Biochemist: The target is phosphosulfolactate synthase from Paenibacillus, with this sequence: MSFTDNQVGCWPSQLIDPSGIRTAKPRTTGMTMVMDKGMGMSEFTDMLELAHEHIDVIKLGFGTSAVTPLSLLSTKLETAARHDVIVIPGGTFLEIAVAQGMVDAFFHMMRETGFTGIEVSDGTITLTREERNALIRRASEEGLLVCTEYGKKDNSTPFVLSDIVETFAEDLAHGAEWMTLEGRESGVGVGVYDCSGSCDTSMVNRIVSAVHTPSRLMWEAPHKEQQVEILRTVGLQANIGNVSPHDIIAFEALRRGLRSDTMSAMVQSHYMI

The starting minibinder is: MSLHVLKYFAARVTDDDGGAFYGSLSQREQREFVEDVYDRLARRLERRGLDSDDLTKAQVYAIREAVLDSL

This is the structural model for those sequences.
């Protein structure tokens, strides 16, 4: 049976995407990264069947891959691959492997389980620039899609603009496809968010203005209000990370101007107010 | 390198050369364009006797750059 034999009629394109700028997968801008902290296979499959067109990356949070049954992990990876979704283990897992001197074993298991992407980060451990660059090159040489994460997970090391700019340039030069700005899965007290989760849009603007290719940044924004602020400040094609599995459709609607929070950018002025 | 990673690099080609052109396409046209670039990459791999699953990273990046140069 061909894919078209069962299609229902379509909404007009102007109603499907009022923004007019939403691209098809695979995306290199407007990416959505979903955080999976331990979904069972039925929930994972339902999520992909519902929303795979709106998911570019799934991050298996932190080191949770280590405590996920291998058969379930492999099945998740196979299922995501069928939907053109990249799956990465959280960068903390590689950091743990580095701290234990087990990087070779880590990459071996990445290949054995079928991971197609990886996140290189130093939010928990300390890496020299050379060590970070070497991990990025190693991951790229393994044939993985590489992204990185900037930012410490505690508040003792605030964002420093010049360090962001330098790290961004180095990461991309060594094989990273984008750099994620740390916002934690909780969205509070880290990066551009204060302890109430409020976004520092002045710092967001400064970062966007300072980097060469801001389309290669990803913004972790687990809360709706953060997603709105990043999309309004950076644009509807901003790469957004740490989206909850339960929020994907609502977030895609937000991106397209199909919610009140972003609708004003899409509508002629005399209908707004 | 897996198939959907190769698809990602095919899409990157269009962004690096002129995101305005790719962004002006309908979603259907975007899918068709990405599939055409992917087919070109697959044919280059086949001519070299290589399977994408068996490629070294250096081979992948060299082929990616050759595809980028051809567009």
């Amino acid at each position: 049976m061909s894919f078209t034999d069962n299609q229902v009629g379509c909404w007009p394109s102007q109603l499907i995407d009022p923004s007019g700028i939403r691209t098809a997968k695979p995306r290199t801008t407007g990416m959505t990264m979903v955080m999976d902290k331990g979904m069972g296979m039925s929930e994972f499959t339902d999520m992909l069947e519902l929303a795979h067109e709106h998911i570019d990356v799934i991050k298996l949070g932190f080191g949770t891959s280590a405590v996920t049954p291998l058969s379930l992990l492999s099945t998740k990876l196979e299922t995501a691959a069928r939907h053109d979704v990249i799956v990465i283990p959280g960068g903390t897992f590689l950091e743990i492997a580095v701290a234990q001197g087990m990087v070779d074993a880590f990459f071996h298991m990445m290949r054995e389980t079928g991971f197609t992407g990886i996140e290189v980060s130093d939010g928990t451990i300390t890496l020299t620039r050379e060590e970070r660059n070497a991990l990025i090159r190693r991951a790229s040489e393994e044939g993985l899609l590489v992204c990185t994460e900037y930012g410490k997970k505690d508040n003792s090391t605030p964002f420093v603009l010049s360090d962001i700019v330098e790290t961004f340039a180095e990461d991309l030069a060594h094989g990273a496809e984008w750099m994620t700005l740390e916002g934690r899965e909780s969205g509070v007290g880290v990066g551009v968010y204060d302890c109430s989760g409020s976004c520092d849009t002045s710092m967001v603007n400064r970062i966007v203005s300072a980097v060469h290719t801001p389309s290669r940044l990803m913004w972790e924004a687990p809360h709706k209000e953060q997603q709105v602020e990043i999309l309004r400040t950076v644009g509807l094609q901003a790469n957004i990370g740490n989206v909850s599995p339960h929020d994907i459709i609502a977030f895609e609607a937000l991106r397209r101007g199909l919610r009140s929070d972003t609708m004003s950018a899409m509508v002629q002025s005399h209908y707004m107010i | 390198m897996s198939l959907h990673v190769l698809k990602y690099f095919a899409a990157r080609v269009t962004d690096d050369d002129g995101g305005a052109f790719y962004g002006s396409l309908s979603q259907r046209e975007q899918r068709e364009f990405v599939e055409d670039v992917y087919d070109r990459l697959a044919r280059r791999l086949e001519r070299r006797g290589l399977d994408s699953d068996d490629l070294t990273k250096a081979q992948v990046y060299a082929i990616r750059e050759a595809v980028l140069d051809s567009l």

Structural biologist: Every structure and outcome here is computed, and no binding has been measured.

Biochemist: The first round changes binder Lys57 to His, in helix 4. What does the lysine touch?

Structural biologist: Nothing we can assign, since the starting design has no reliable placement on the target. The variant comes out behind in the prediction and is equally unplaced, so the start remains the parent.

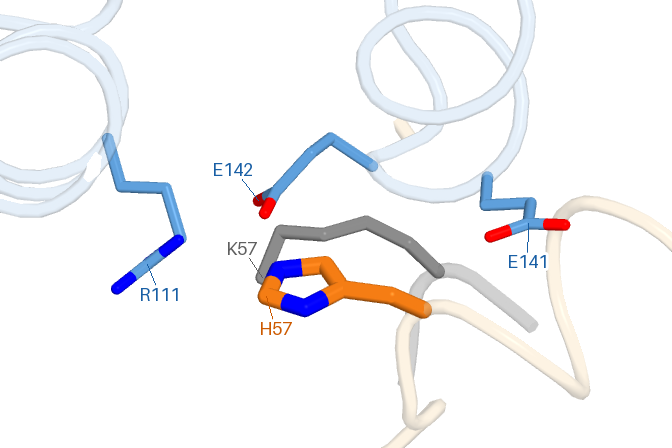
Lys57 to His near target Arg111, Glu141 and Glu142, with the old binder overlaid on the new pose, the old side chain gray, the new orange and target residues blue. Throughout, dashed lines are the polar contacts of just the one model drawn; the text goes by what most predictions agree on, which may be fewer bonds.

Biochemist: What about Tyr8 to Lys, Arg12 to Tyr and Asp16 to Gln, in the binder's helix 1, all without known partners?

Structural biologist: They are predicted to be damaging. No dependable pose emerges to explain why.

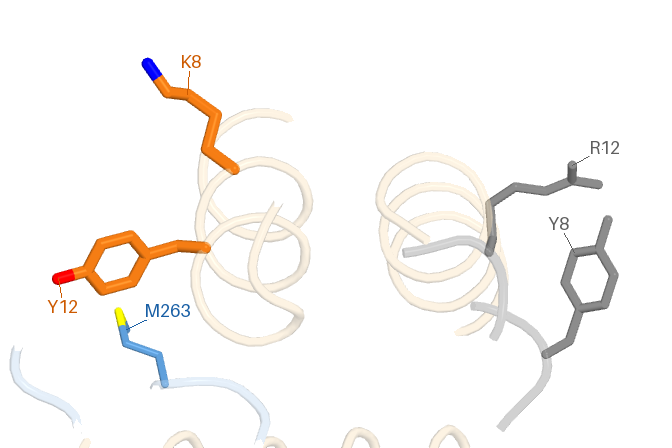
Tyr8 to Lys and Arg12 to Tyr, overlaid, with target Met263.

Biochemist: And binder Lys7 to Ala, Ala11 to Trp and Arg12 to Ile, plus Thr56 to Ala in a loop?

Structural biologist: This set falls behind in the prediction too. It makes helix 1 more hydrophobic, but the binder still finds no definite site.

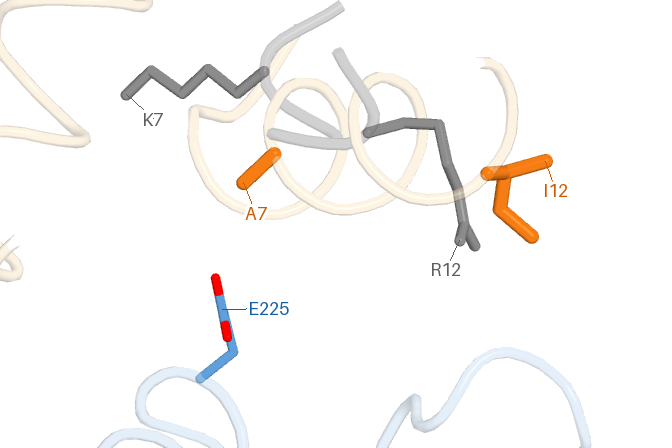
Lys7 to Ala and Arg12 to Ile, overlaid, with target Glu225.

Biochemist: Next come binder Met1 to Ala, Tyr8 to Leu and Arg12 to Lys.

Structural biologist: The prediction puts them behind the parent. Position 12 keeps its positive charge, and the docking stays uncertain.

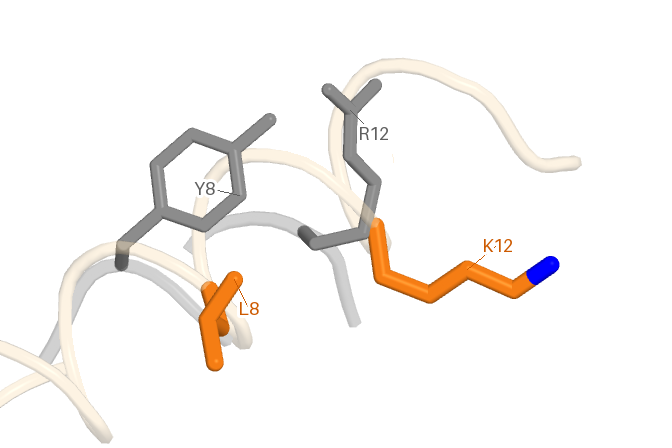
Tyr8 to Leu and Arg12 to Lys, overlaid, with no target residue nearby.

Biochemist: How do binder Ser2 to His and Arg12 to Trp fare?

Structural biologist: The pair is predicted to be damaging. Neither new ring has an identifiable partner.

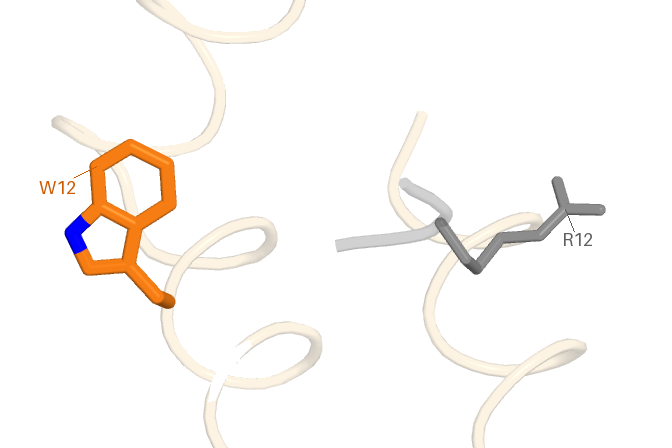
Arg12 to Trp, overlaid, with no target residue in range.

Biochemist: Suppose binder Phe9, in helix 1, goes to Gly and Thr56 to Ile.

Structural biologist: That comes out behind in the prediction. Glycine tends to loosen helices, though without a trustworthy pose the cause is a guess.

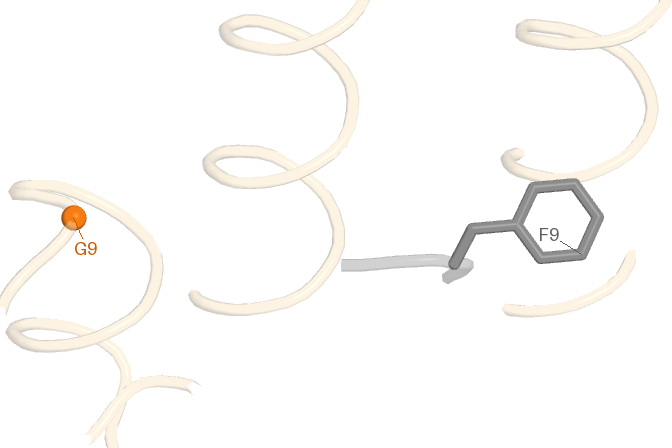
Phe9 to Gly, overlaid, with no target residue nearby.

Biochemist: Then binder Phe9 to Val and Arg12 to Asp, with Tyr22 to Asn in helix 2 and Gln27 to His in helix 3?

Structural biologist: Together they are predicted to be damaging, and again no contacts can be read before or after.

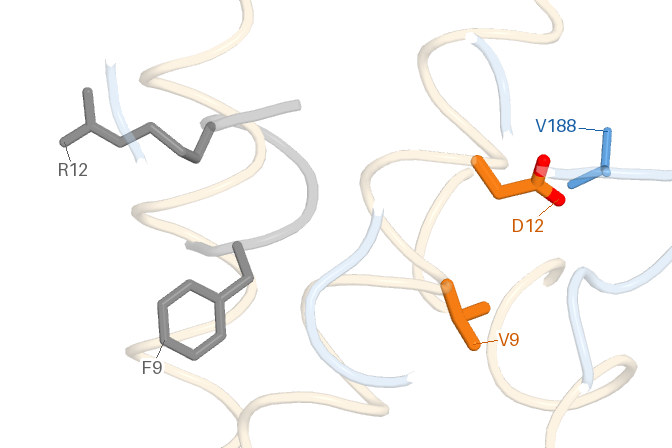
Phe9 to Val and Arg12 to Asp, overlaid, with target Val188.

Biochemist: What of binder Lys7 to Asn with Thr56 to Arg?

Structural biologist: The variant trails in the prediction, its position unresolved. The starting design is still the parent.

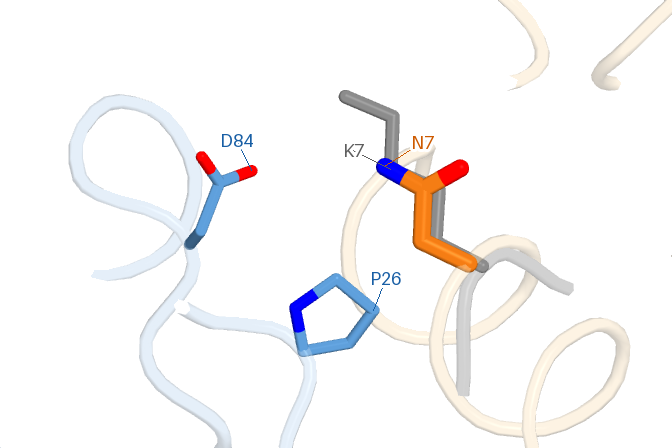
Lys7 to Asn, with target Pro26 and Asp84.

Biochemist: Now binder His4 to Leu and Asp16 to Glu, both in helix 1 and neither with assignable contacts.

Structural biologist: These are predicted to stabilize the complex greatly, and the variant becomes the parent. The binder now has a defined pose. Leu4 rests against target Asp84, Val85 and Ile86, where a loop meets a strand, while Glu16 grazes target Arg216. A leucine covering a partly hydrophobic patch is a plausible anchor, but neither change is tested alone.

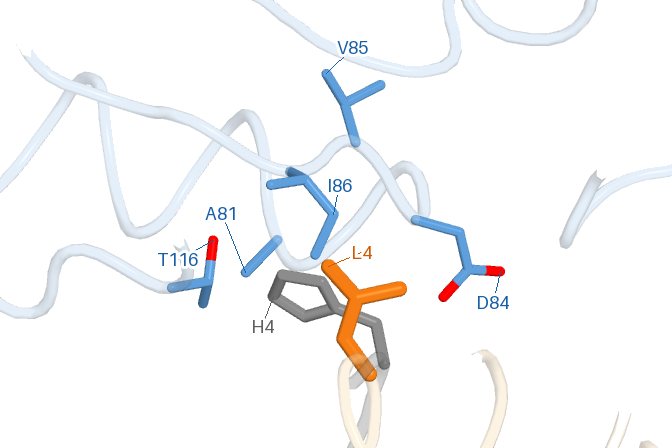
His4 to Leu, with target Ala81, Asp84, Val85, Ile86 and Thr116.

Biochemist: The next round has binder Met1 to Ile, Leu4 to Arg, Phe9 to Tyr and, in helix 3, Arg48 to Trp. What do the old residues do?

Structural biologist: Leu4 holds that patch, Met1 lies against target Gly143, and Phe9 against target Leu145 and Glu177. Arg48 hydrogen-bonds to target Ser140 and the Gly175 backbone, and forms a salt bridge with Glu177.

The changes are predicted to destabilize the complex severely. Arg4 touches target Ala81 and Asp84, leaving Val85 and Ile86. Tyr9 gains a hydrogen bond to Glu177 but loses Leu145. Trp48 reaches Gly143 and the Ser140 backbone without the salt bridge, and Ile1 only skims Gly143. Lost hydrophobic cover and charge pairing may both contribute.

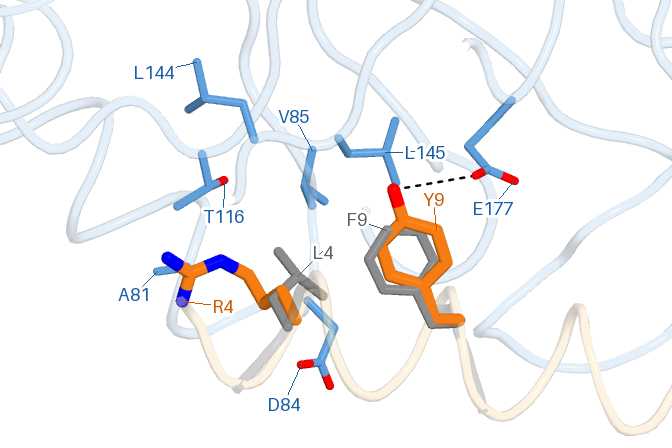
Leu4 to Arg and Phe9 to Tyr, with target Asp84, Val85, Leu145 and Glu177.

Biochemist: Binder Asp15, in helix 1, hydrogen-bonds to target Thr28. What if it alone goes to Asn?

Structural biologist: That is predicted to be advantageous and is carried forward. Asn15 keeps the hydrogen bond. Elsewhere, binder Tyr8 gains contact with target Trp178, and binder Arg48 loses its bond to Ser140. Perhaps a neutral amide is easier to seat at the interface than a carboxylate, though the contacts don't settle it.

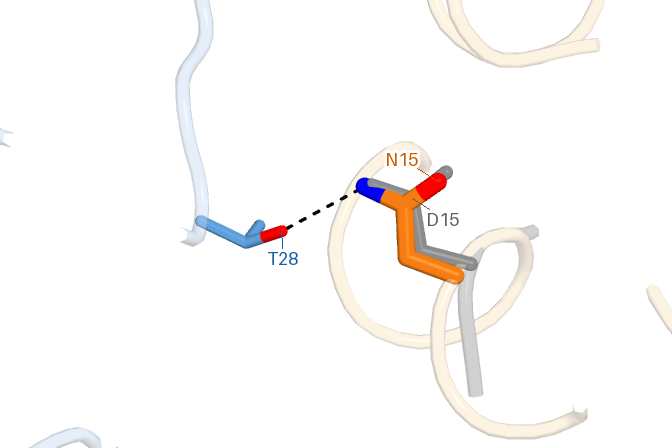
Asp15 to Asn, with target Thr28.

Biochemist: Consider binder Tyr8 to Phe, Phe9 to Tyr, Arg12 to Glu and Asn15 to Leu.

Structural biologist: In the parent, Tyr8 nestles among target Thr28, Leu145, Glu177 and Trp178, Phe9 touches Glu177, and Asn15 bonds to Thr28. Arg12 hydrogen-bonds to the backbones of Thr28 and Glu177 and pairs with the Glu177 charge, despite lying against the positive Arg216.

The variant comes out far behind in the prediction. Phe8 keeps the same neighbors and Tyr9 adds Leu145, but Leu15 cannot hydrogen-bond to Thr28. Glu12 forms a salt bridge with Arg216, yet loses the backbone bonds and puts a negative charge beside Glu177. Binder Arg44 also loses its bridge to Glu177. The charge reversal is my main suspect, though it isn't isolated.

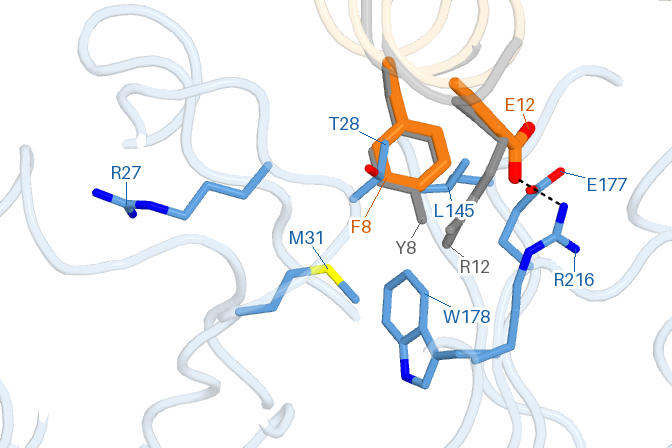
Tyr8 to Phe and Arg12 to Glu, with target Thr28, Leu145, Glu177, Trp178 and Arg216.

Biochemist: What about binder Phe33 to Tyr and Tyr38 to Ala in helix 3, with Ala66 to Glu in helix 4?

Structural biologist: Only Ala66 reaches the target, brushing Pro26. The set comes out ahead in the prediction and becomes the parent. None of the new residues keeps a lasting target contact, but binder Gln27 now meets target Thr23 and Ala24 and bonds to the Arg22 backbone. Meanwhile, binder Arg12 loses its bond to Thr28, Arg44 its bridge to Glu177, and Arg48 its bond to Gly175. The benefit may be indirect, from helix 3 settling differently against that target loop.

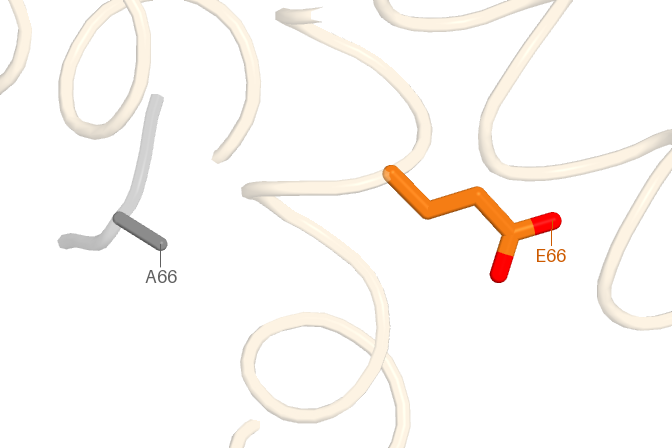
Ala66 to Glu, overlaid, with no target residue in range.

Biochemist: Next are binder Leu4 to Lys, Lys7 to Glu, Tyr8 to Leu and Glu35 to Lys.

Structural biologist: Leu4 and Tyr8 occupy the patches described, Lys7 forms a salt bridge with target Asp84, and Glu35 has no regular partner. The combination is predicted to be very damaging, and the binder no longer docks reliably. Putting charge on the hydrophobic patch, facing Asp84 with an acid and removing the aromatic ring could each be responsible.

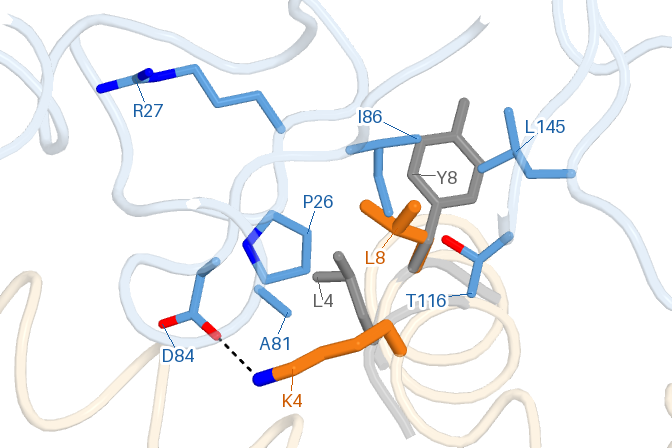
Leu4 to Lys and Tyr8 to Leu, with target Pro26, Asp84, Ile86 and Leu145.

Biochemist: And binder Leu3 to Asp, Thr14 to Ile and Asp17 to Ser in helix 1, with Gly18 to Asp in the following loop? None consistently touches the target.

Structural biologist: They are predicted to stabilize the complex, and all are kept. The new residues also stay off the target. Binder Ala11 loses contact with target Pro26, Asn15 its bond to Thr28, and Glu16 a salt bridge with Arg216, so the contacts don't explain the gain. An effect on the binder's own fold is possible.

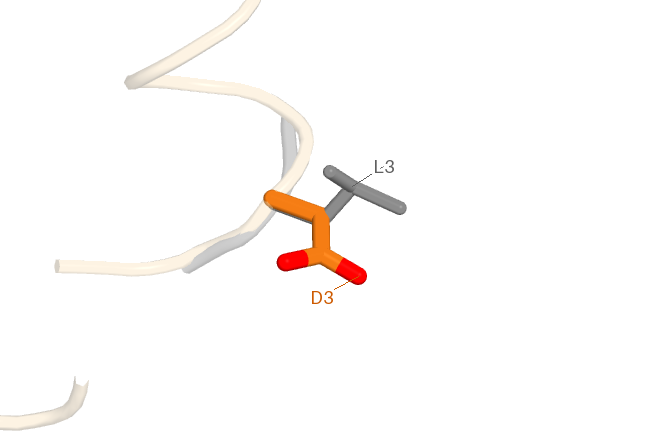
Leu3 to Asp, with no target residue nearby.

Biochemist: How about binder Tyr8 to Phe, Phe9 to Asn and Ala11 to Val?

Structural biologist: Tyr8 now reaches target Pro26 as well, Phe9 covers Leu145 and Glu177, and Ala11 is just within reach of Pro26 and Thr28. The prediction places this variant far behind. Val11 fits more closely against both its neighbors, but Phe8 loses Pro26, and Asn9 abandons Leu145 and scarcely meets Glu177. Binder Val34 and Thr56 lose their packing, and Lys57 its bridge to Glu177. A few new contacts elsewhere apparently cannot make up for these losses, including the ring at position 9.

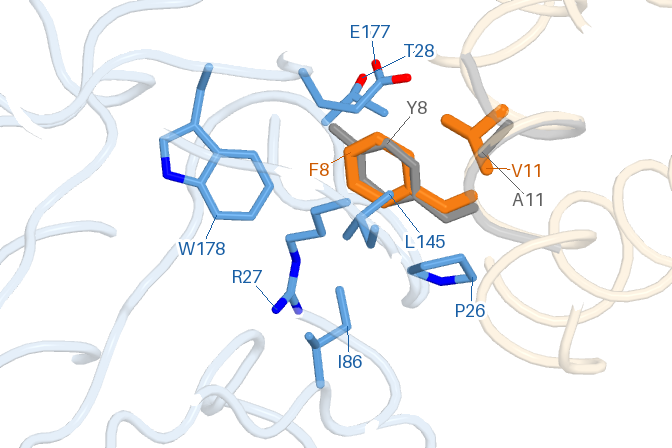
Tyr8 to Phe and Ala11 to Val, with target Pro26, Thr28, Leu145, Glu177 and Trp178.

Biochemist: Take binder Val5 to Leu, Glu16 to Tyr and Thr56 to Asn.

Structural biologist: Val5, in helix 1, sits on target Thr116 and Leu145, Glu16 grazes Arg216, and Thr56 leans on Glu141. These changes are predicted to destabilize the complex sharply. Leu5 adds target Ile86 and Leu144, but binder Phe9 loses Leu145. Tyr16 has no stable partner, and Asn56 only skims Ser140 and Glu141. The larger leucine may displace Phe9, though the other changes could matter as much.

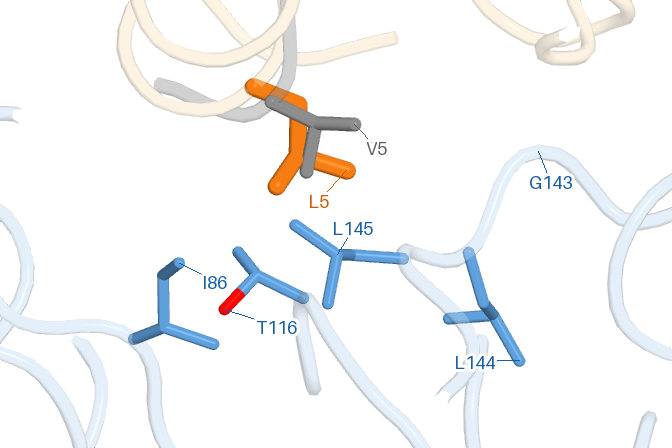
Val5 to Leu, with target Ile86, Thr116, Gly143, Leu144 and Leu145.

Biochemist: Which design is best overall?

Structural biologist: The parent from round 15, which is predicted to be far ahead of the start and has a confidently modelled interface: MSDLVLKYFAARVINESDGAFYGSLSQREQREYVEDVADRLARRLERRGLDSDDLTKAQVYAIREEVLDSL

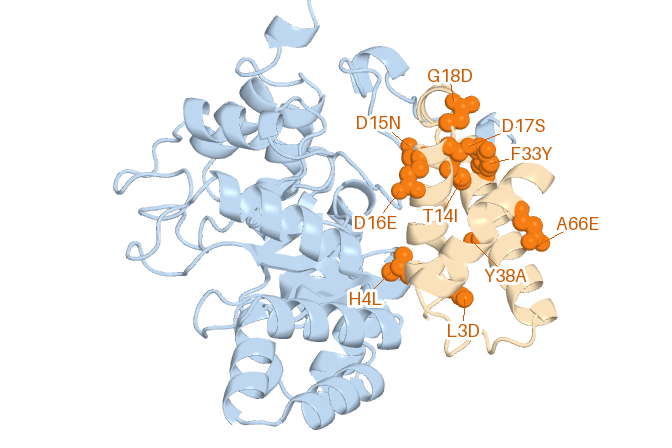
The final complex, with the target pale blue, the binder pale orange and side chains that differ from the start as orange spheres.

Biochemist: So what does this target want from a binder?

Structural biologist: The predictions favor a hydrophobic face on helix 1: Leu4 on target Val85 and Ile86, the compact Val5 on Thr116 and Leu145, and aromatic Tyr8 and Phe9 around Leu145 and Glu177, with Tyr8 reaching Pro26 and Trp178. Positive side chains flank it, binder Lys7 pairing with target Asp84, Arg12 and Lys57 with Glu177, and Arg31 with Glu53. Binder Tyr22, Gln27, Gln30 and Val34 line the target loop from Arg22 to Pro26, the glutamines bonding to its backbone, while Thr56 rests on Glu141. At binder position 15, neutral Asn is preferred to Asp.

The predictions disfavor variants with a charge at binder position 4, an acid at 7 or 12, or no ring at 8 or 9. Those changes all come in groups, so their individual costs remain inferences.